The target was a PEGA domain-containing protein from a Thermoanaerobaculia bacterium, and the sequence used may cover only one domain. The binding site combined β-strands bearing aromatic, aliphatic and charged side chains with neighbouring loops.

Target sequence: MTSASSGSTWNSAPPAPAIHFAATFQTRRAAEFHVDPEDALVTVDGSPIGIADDWDDMGGGKQYVFPGPGEYVVQLSLAGYRTAWVKIIVGPGAKKDVVDVDTDLDEIEN

Starting design, a 75-residue helical minibinder: SNFLDLPYAELPQEERENAPIFEMLESMFERARRQGNREALRATEKILETILQQPISPRFRENIRYLLRRVRAAL

Here is the predicted structure of the unmutated complex.
Amino acid sequence: MTSASSGSTWNSAPPAPAIHFAATFQTRRAAEFHVDPEDALVTVDGSPIGIADDWDDMGGGKQYVFPGPGEYVVQLSLAGYRTAWVKIIVGPGAKKDVVDVDTDLDEIEN
Amino acid sequence: SNFLDLPYAELPQEERENAPIFEMLESMFERARRQGNREALRATEKILETILQQPISPRFRENIRYLLRRVRAAL
Repeated sequence: MTSASSGSTWNSAPPAPAIHFAATFQTRRAAEFHVDPEDALVTVDGSPIGIADDWDDMGGGKQYVFPGPGEYVVQLSLAGYRTAWVKIIVGPGAKKDVVDVDTDLDEIEN
Repeated sequence: SNFLDLPYAELPQEERENAPIFEMLESMFERARRQGNREALRATEKILETILQQPISPRFRENIRYLLRRVRAAL
């Protein structure tokens, strides 16, 4: 039986995708970023806003305030980790005024 | 389509993850185009170019290339 082949030395399985969709969040106004690792770069609609640690509760309530209602594309990236893609929907109907974006990044090639 | 007529939740993991990413990018483009926001269009263009440099499925690559052409036509 050849059920467990040792022929995978050439990384024939495609590498884990370098990007993945992590979640959708909803807020009326703002977000805090609770990301592990906390030094991940946060990018909103292509514009870097700093690392996640700058935008969590440890930063004394530092909150990213979105420019207005709409949908925002957020990337959470760090060297050696898959980039997580997050959609944030900002609108008056959301339950929270400030959403906590809680995301754990996945290592590449684990 | 010509592969499998599966519910979204039954697609391979890569295809399940690609669909919402493409939807976000398409929405980002449409918003930028509607607003005439050239800075946002350039941001969208750069993101699409970065994705194309990564190992992605042929189907996703084709979709990203098509969206990139639409973004560039709007610039």

At the start, binder helix 1 lay across target strand residues I19, H20, F21, E71, V73, W85 and K87 and formed salt bridges with target D45 and R82. Helix 2 met target I19 and W85, and the following loop reached target A18. Below, residues not marked as the target's belong to the binder.

All structures were computed, and each effect came from comparing predicted interfaces rather than from measurement. Each mutant was built on the best design so far and judged against it.

## Mutant 1: A40K

A40, in helix 2, had no consistent contact with the target. Lysine there was predicted to strengthen binding greatly. K40 formed a salt bridge with target D45 and a hydrogen bond to the backbone of target E71, while A43 replaced M28 against target D45. The long, positive side chain probably helped by reaching polar partners unavailable to alanine. A40K was carried forward.

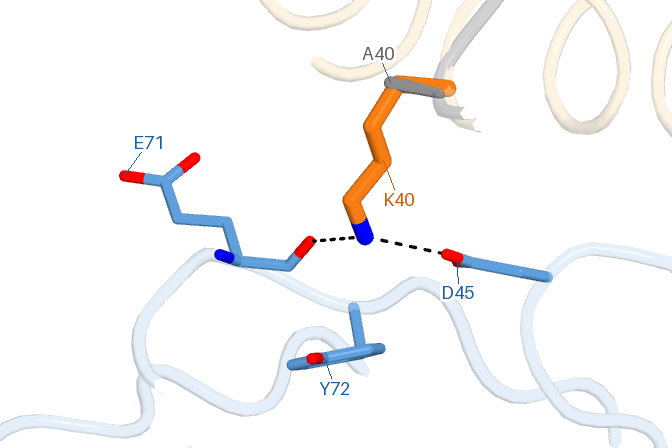
A40K near target D45, E71 and Y72, with the old side chain gray, the new one orange and target residues blue. In every panel, a dashed line is a polar contact in that particular model; some don't hold up in repeat predictions, and the text doesn't count them.

## Mutant 2: E17D

In helix 1, E17 formed a salt bridge with target R82. Shortening it to aspartate was predicted to be strongly deleterious. D17 kept the salt bridge and also touched target H20, so the contacts did not explain the loss.

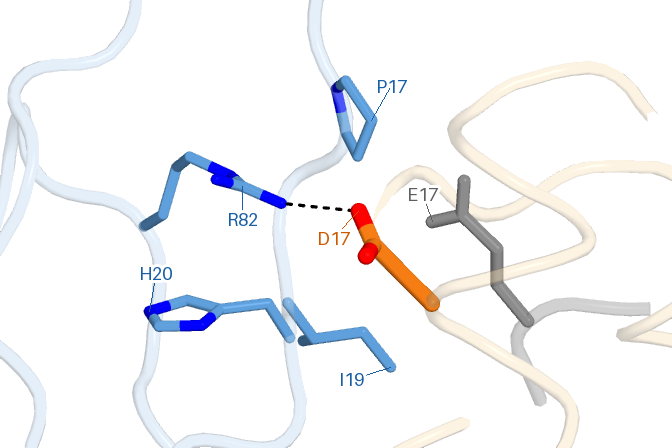
E17D with target P17, I19, H20 and R82.

## Mutant 3: I21Q + R31K

Both substitutions fell in helix 1, where I21 nestled among target I19, H20, F21 and W85, and R31 grazed target E71. Together they were predicted to weaken binding severely. The binder could no longer be placed reliably. A polar amide probably suited this largely hydrophobic patch poorly, although R31K may have contributed.

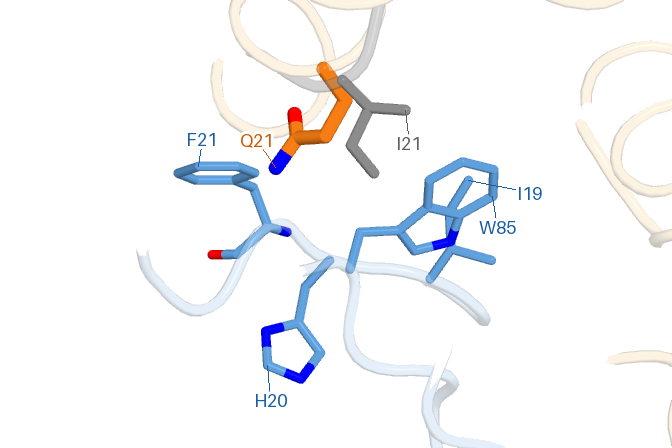
I21Q overlaid on the earlier pose, with target I19, H20, F21 and W85.

## Mutant 4: K46A

K46 in helix 2 rested against G46 in a target loop. Trimming it to alanine was predicted to weaken binding greatly. A46 had no lasting contact, A43 and I47 left target D45, and K40 lost its hydrogen bond to target E71. Helix 1 gained contacts with those same target residues, apparently too little to offset a loosened helix 2.

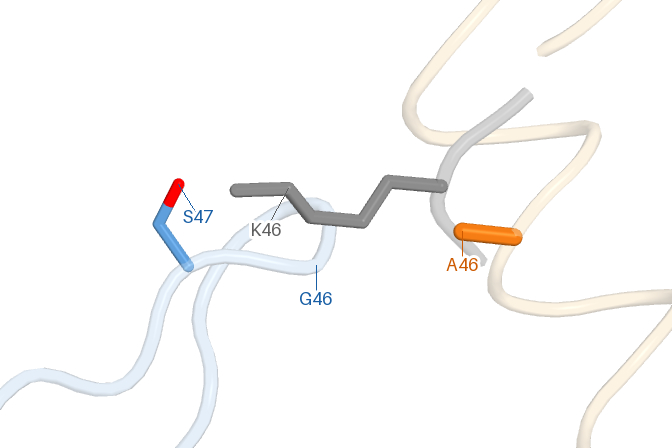
K46A beside target G46 and S47.

## Mutant 5: E17F + A43L

This mutant put large hydrophobic residues in place of E17, the partner of target R82, and A43, which touched target D45 from helix 2. The pair was predicted to be highly deleterious, and no dependable binding arrangement emerged. Losing the charge at 17, crowding the target loop at 43, or both could have been responsible.

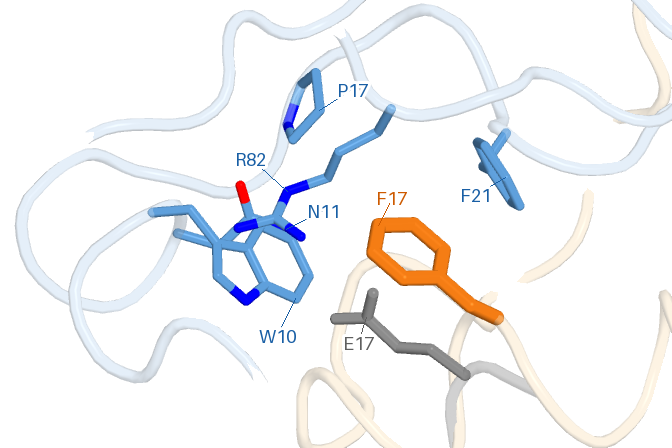
E17F with target W10, N11, P17, F21 and R82.

## Mutant 6: P55F

P55, in the loop after helix 2, sat against target A18. Phenylalanine was predicted to weaken binding substantially. Its ring only skimmed target P15, P17 and A18. Proline restricts the backbone, so it may have held the loop in a close-fitting shape that phenylalanine could not maintain.

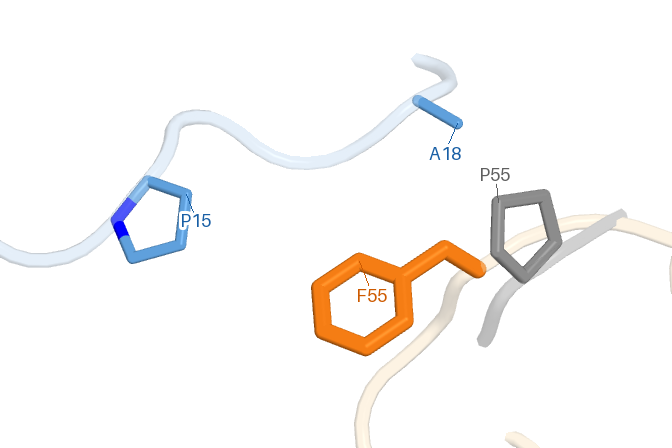
P55F near target P15 and A18.

## Mutant 7: E14D + E17H

Early in helix 1, E14 touched target P17 and E17 paired with target R82. Changing them to aspartate and histidine was predicted to be strongly deleterious. D14 still met target P17, but H17 lost the salt bridge and merely brushed target H20 and F21. Position 17 seemed the likelier cause, though neither substitution was tested alone.

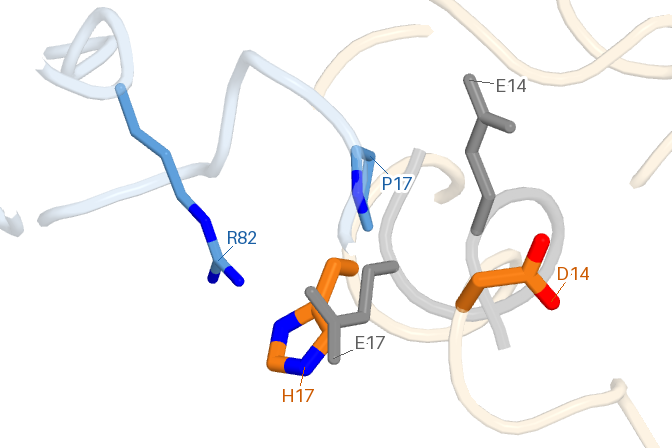
E14D + E17H with target P17 and R82.

## Mutant 8: L6F + K46Q

L6, in the N-terminal loop, had no regular target partner, whereas K46 lay against target G46. The double substitution was predicted to weaken binding. F6 stayed out of the interface, and Q46 kept the contact with target G46 while adding a hydrogen bond to its backbone. These contacts offered no clear reason for the decline.

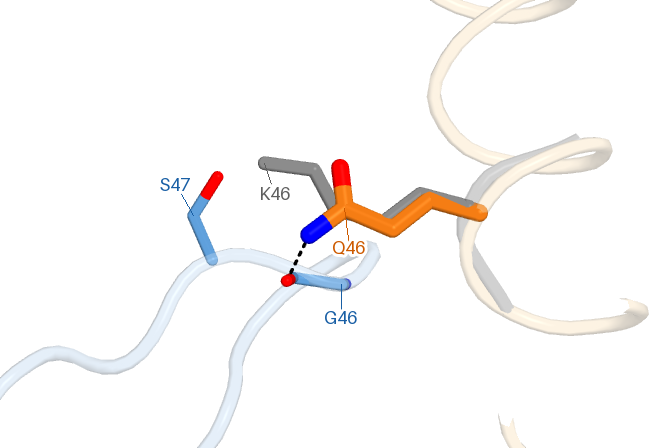
K46Q beside target G46 and S47.

## Mutant 9: E14L + E17D

Here leucine replaced E14, next to target P17, and aspartate replaced E17, opposite target R82. The combination was predicted to weaken binding sharply. L14 preserved its contact, while D17 made no salt bridge and only grazed target P17. Given mutant 2, E17D could have accounted for much of the loss.

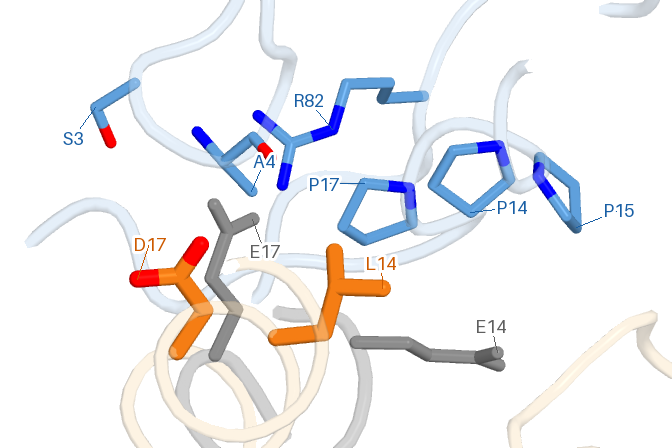
E14L + E17D with target residues including P15, P17 and R82.

## Mutant 10: I21T + I51M

I21 contacted target I19, H20, F21 and W85, and I51 met the same tryptophan from helix 2. Replacing both was predicted to be severely deleterious, and the binder's placement became uncertain. As in mutant 3, a more polar residue at 21 may have undermined the hydrophobic centre of the interface, but a second substitution again clouded the attribution.

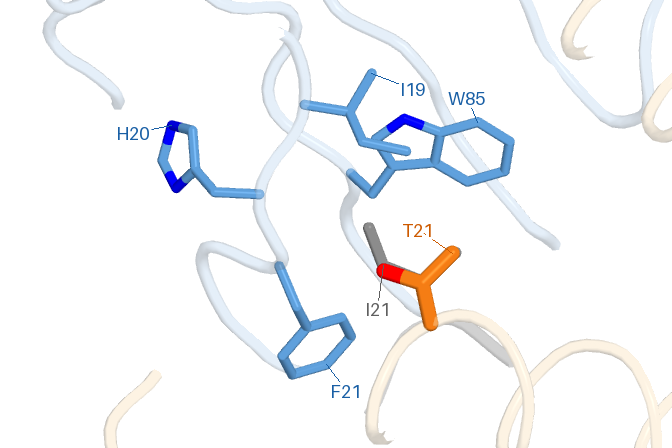
I21T overlaid on the earlier pose, with target I19, H20, F21 and W85.

## Mutant 11: A43Y + I47N

On helix 2, A43 touched target D45, and I47 lay against target D45, V73 and W85. These substitutions were predicted to weaken binding greatly. Y43 met target D45 and G46, N47 stayed against target W85, and both hydrogen-bonded to target Q75. However, E14 and E17 lost their respective partners, target P17 and R82. The new bonds probably could not repay those losses and the reduced hydrophobic cover at 47.

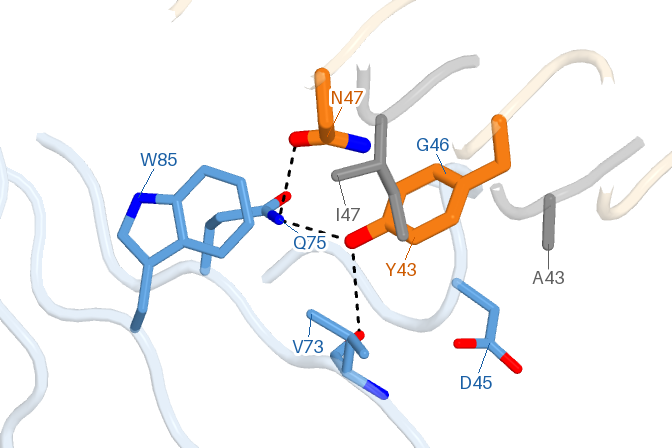
A43Y + I47N with target D45, G46, V73, Q75 and W85.

## Mutant 12: Q54E + P55Y

In the loop after helix 2, Q54 lightly contacted target A18, I19 and T83, and P55 rested on target A18. The pair of substitutions was predicted to be deleterious. E54 settled against target I19, but Y55 made only glancing contact with target P15 and A18. As in mutant 6, an aromatic ring may have been a poor replacement for proline.

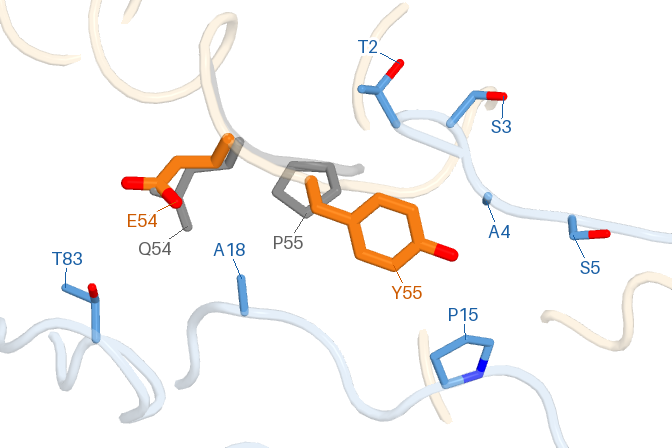
Q54E + P55Y with target residues including P15, A18 and T83.

## Mutant 13: M24I + K46H

M24 in helix 1 spanned target F21, V73, W85 and K87, while K46 touched target G46. This mutant was predicted to weaken binding. H46 retained its contact and hydrogen-bonded to the backbone of target G46, but I24 reached only target F21 and K87, and I47 lost target V73. Shorter, branched isoleucine probably lacked methionine's reach, although K46H may also have mattered.

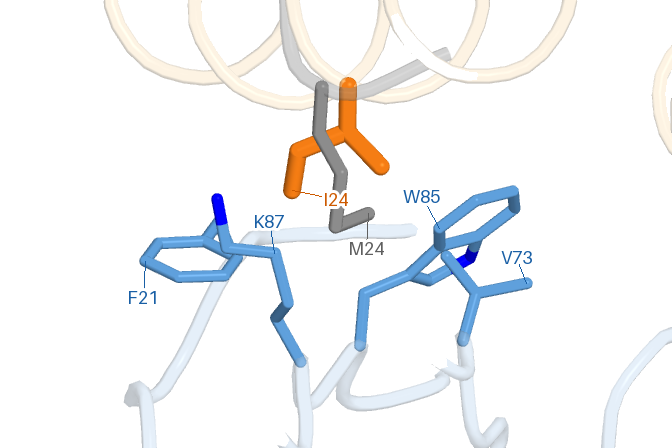
M24I with target F21, V73, W85 and K87.

## Mutant 14: E14L

E14, which leaned on target P17, was now changed to leucine alone. The substitution was predicted to be deleterious. L14 touched the same proline, leaving the result unexplained by contacts. The loss was smaller than in mutant 9, consistent with an added cost from E17D there.

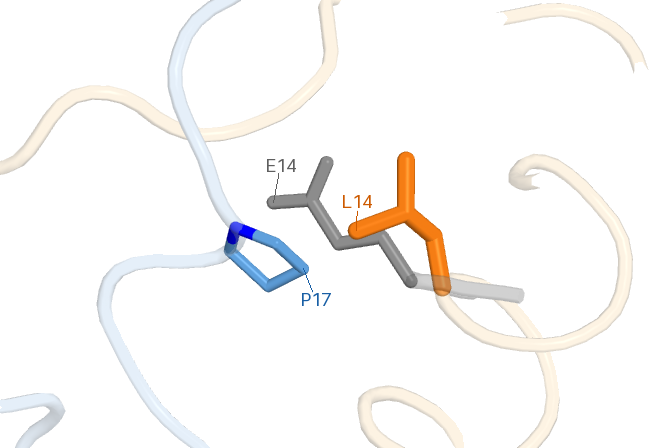
E14L next to target P17.

## Mutant 15: P20Q + F60L

P20 in helix 1 lay against target F21, and F60 in helix 3 just reached target I19. Together the substitutions were predicted to be beneficial. Q20 and L60 kept those respective contacts. E17 left target R82 to lie against target F21 and hydrogen-bond to its backbone. M28 replaced A43 against target D45, and K40 lost its hydrogen bond to target E71. Removing proline may have let helix 1 settle differently, but F60L could have shared the credit. Both were carried forward.

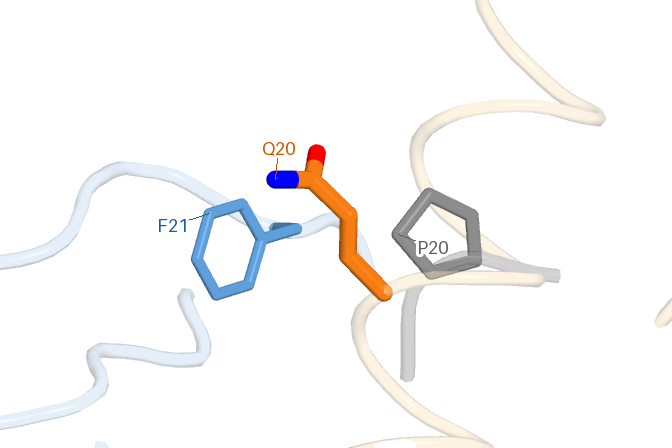
P20Q beside target F21.

## Mutant 16: I51L + R59I

I51 touched target W85, whereas R59 in helix 3 had no persistent target contact. The two substitutions were predicted to strengthen binding. L51 contacted both target I19 and W85, and I59 remained outside the interface. Leucine's different branching plausibly fitted this hydrophobic surface better, though an indirect effect of R59I could not be excluded. Both joined the best design so far.

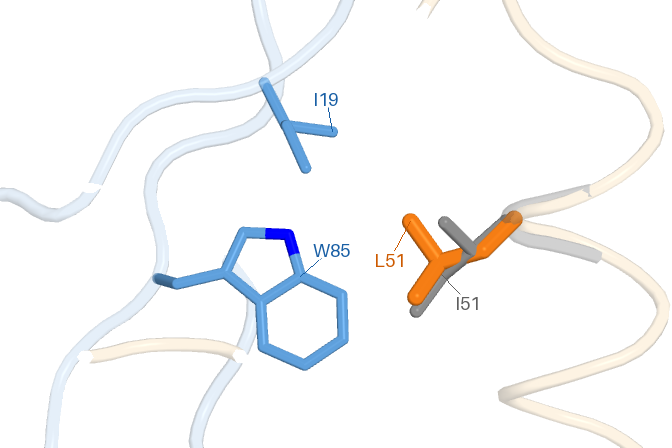
I51L with target I19 and W85.

## Mutant 17: L25I + L51Y

L25 met target W85 from helix 1, and L51 bridged target I19 and W85. Substituting both was predicted to weaken binding greatly. I25 and Y51 still touched target W85, but Y51 missed target I19 and the binder shifted. Helix 2 gained contacts with target D45, G46 and E71, while E17 and Q20 came away from target F21. Tyrosine may have been too bulky, although its effect was not separated from that of L25I.

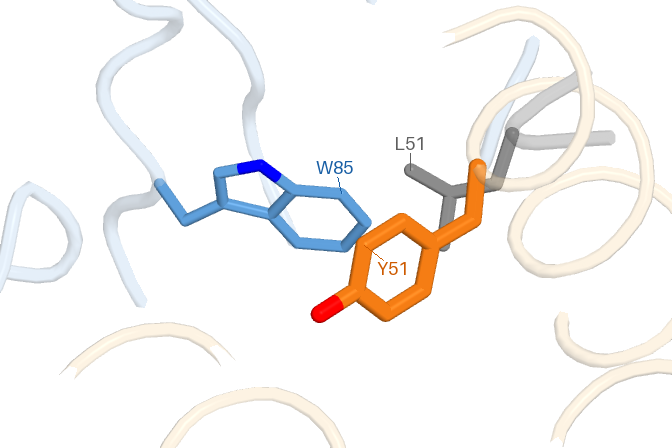
L51Y beside target W85, with the old binder overlaid on the new pose.

## Mutant 18: M28R

M28 in helix 1 lay over target D45 and V73. Arginine was predicted to be strongly deleterious. R28 formed a salt bridge with target D45 and a hydrogen bond to the backbone of target E71, but gave up target V73. S27 and R31 lost their hydrogen bonds to target E71, and K40 no longer pressed against target D45. Arginine probably competed for partners that were already engaged while sacrificing a hydrophobic contact.

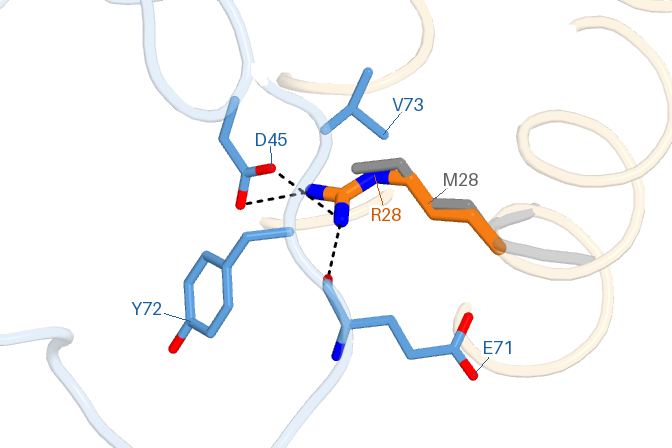
M28R with target D45, E71, Y72 and V73.

## Mutant 19: E17V + I21F

E17 touched target F21 and hydrogen-bonded to its backbone, while I21 sat among target I19, H20, F21 and W85. This pair of substitutions was predicted to weaken binding severely. The binder shifted, with V17 meeting target A18 and the new phenylalanine missing target H20. Despite gains elsewhere, E14, L25 and S27 lost contacts. The missing hydrogen bond at 17, extra bulk at 21, or both may have displaced helix 1.

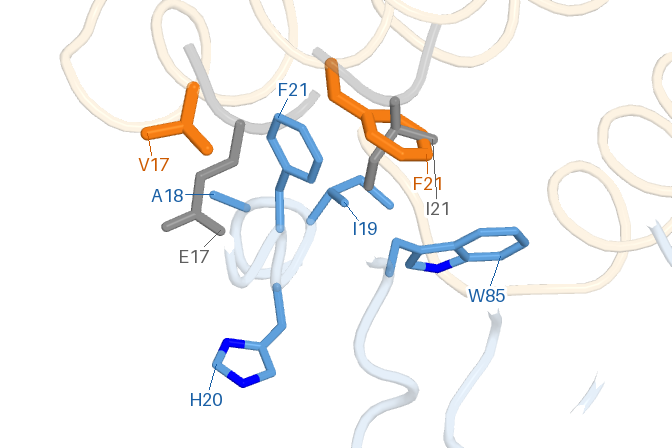
E17V + I21F with target A18, I19, H20, F21 and W85.

## The final design

The best design overall was mutant 16, carrying P20Q + A40K + I51L + R59I + F60L. Together these were predicted to strengthen binding greatly over the start, and the interface was modelled with confidence.

Final sequence: SNFLDLPYAELPQEERENAQIFEMLESMFERARRQGNREKLRATEKILETLLQQPISPILRENIRYLLRRVRAAL

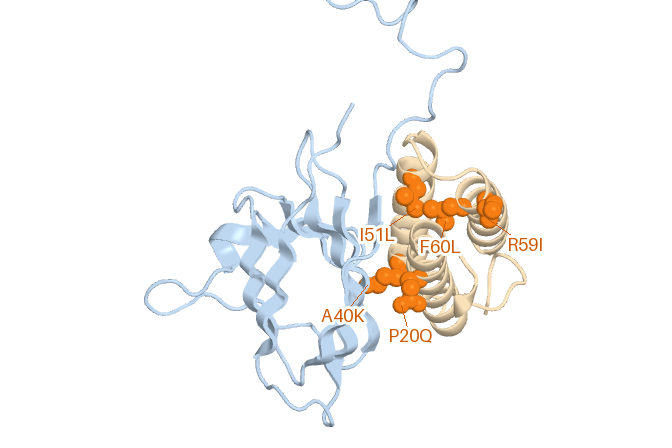
The final complex, with the target pale blue, the binder pale orange and side chains that differ from the start as orange spheres.

## What the target wanted from a binder

The predictions favored medium-sized hydrophobic side chains over target I19, F21, V73 and W85, supplied by binder I21, M24, L25, M28, I47 and L51. Mutants with polar residues at 21 or 47, aromatic rings at 21 or 51, or isoleucine at 24 all fared worse, although each carried a second substitution.

Around target D45 and E71, the predictions favored lysine at 40, the only substitution shown to help on its own, alongside hydrogen bonds from S27 and R31. They disfavored a further positive charge at 28, even though it formed a salt bridge. Lysine remained preferable at 46, despite having no steady contact in the final complex, and both mutants that enlarged A43 fared poorly.

At the other end of the site, the predictions favored glutamate at 14 and 17, near target P17 and F21, and glutamine at 20 in combination with leucine at 60. They also favored proline at 55 against target P15 and A18. The changes to avoid there were shortening E17, making either glutamate hydrophobic, and exchanging P55 for an aromatic residue.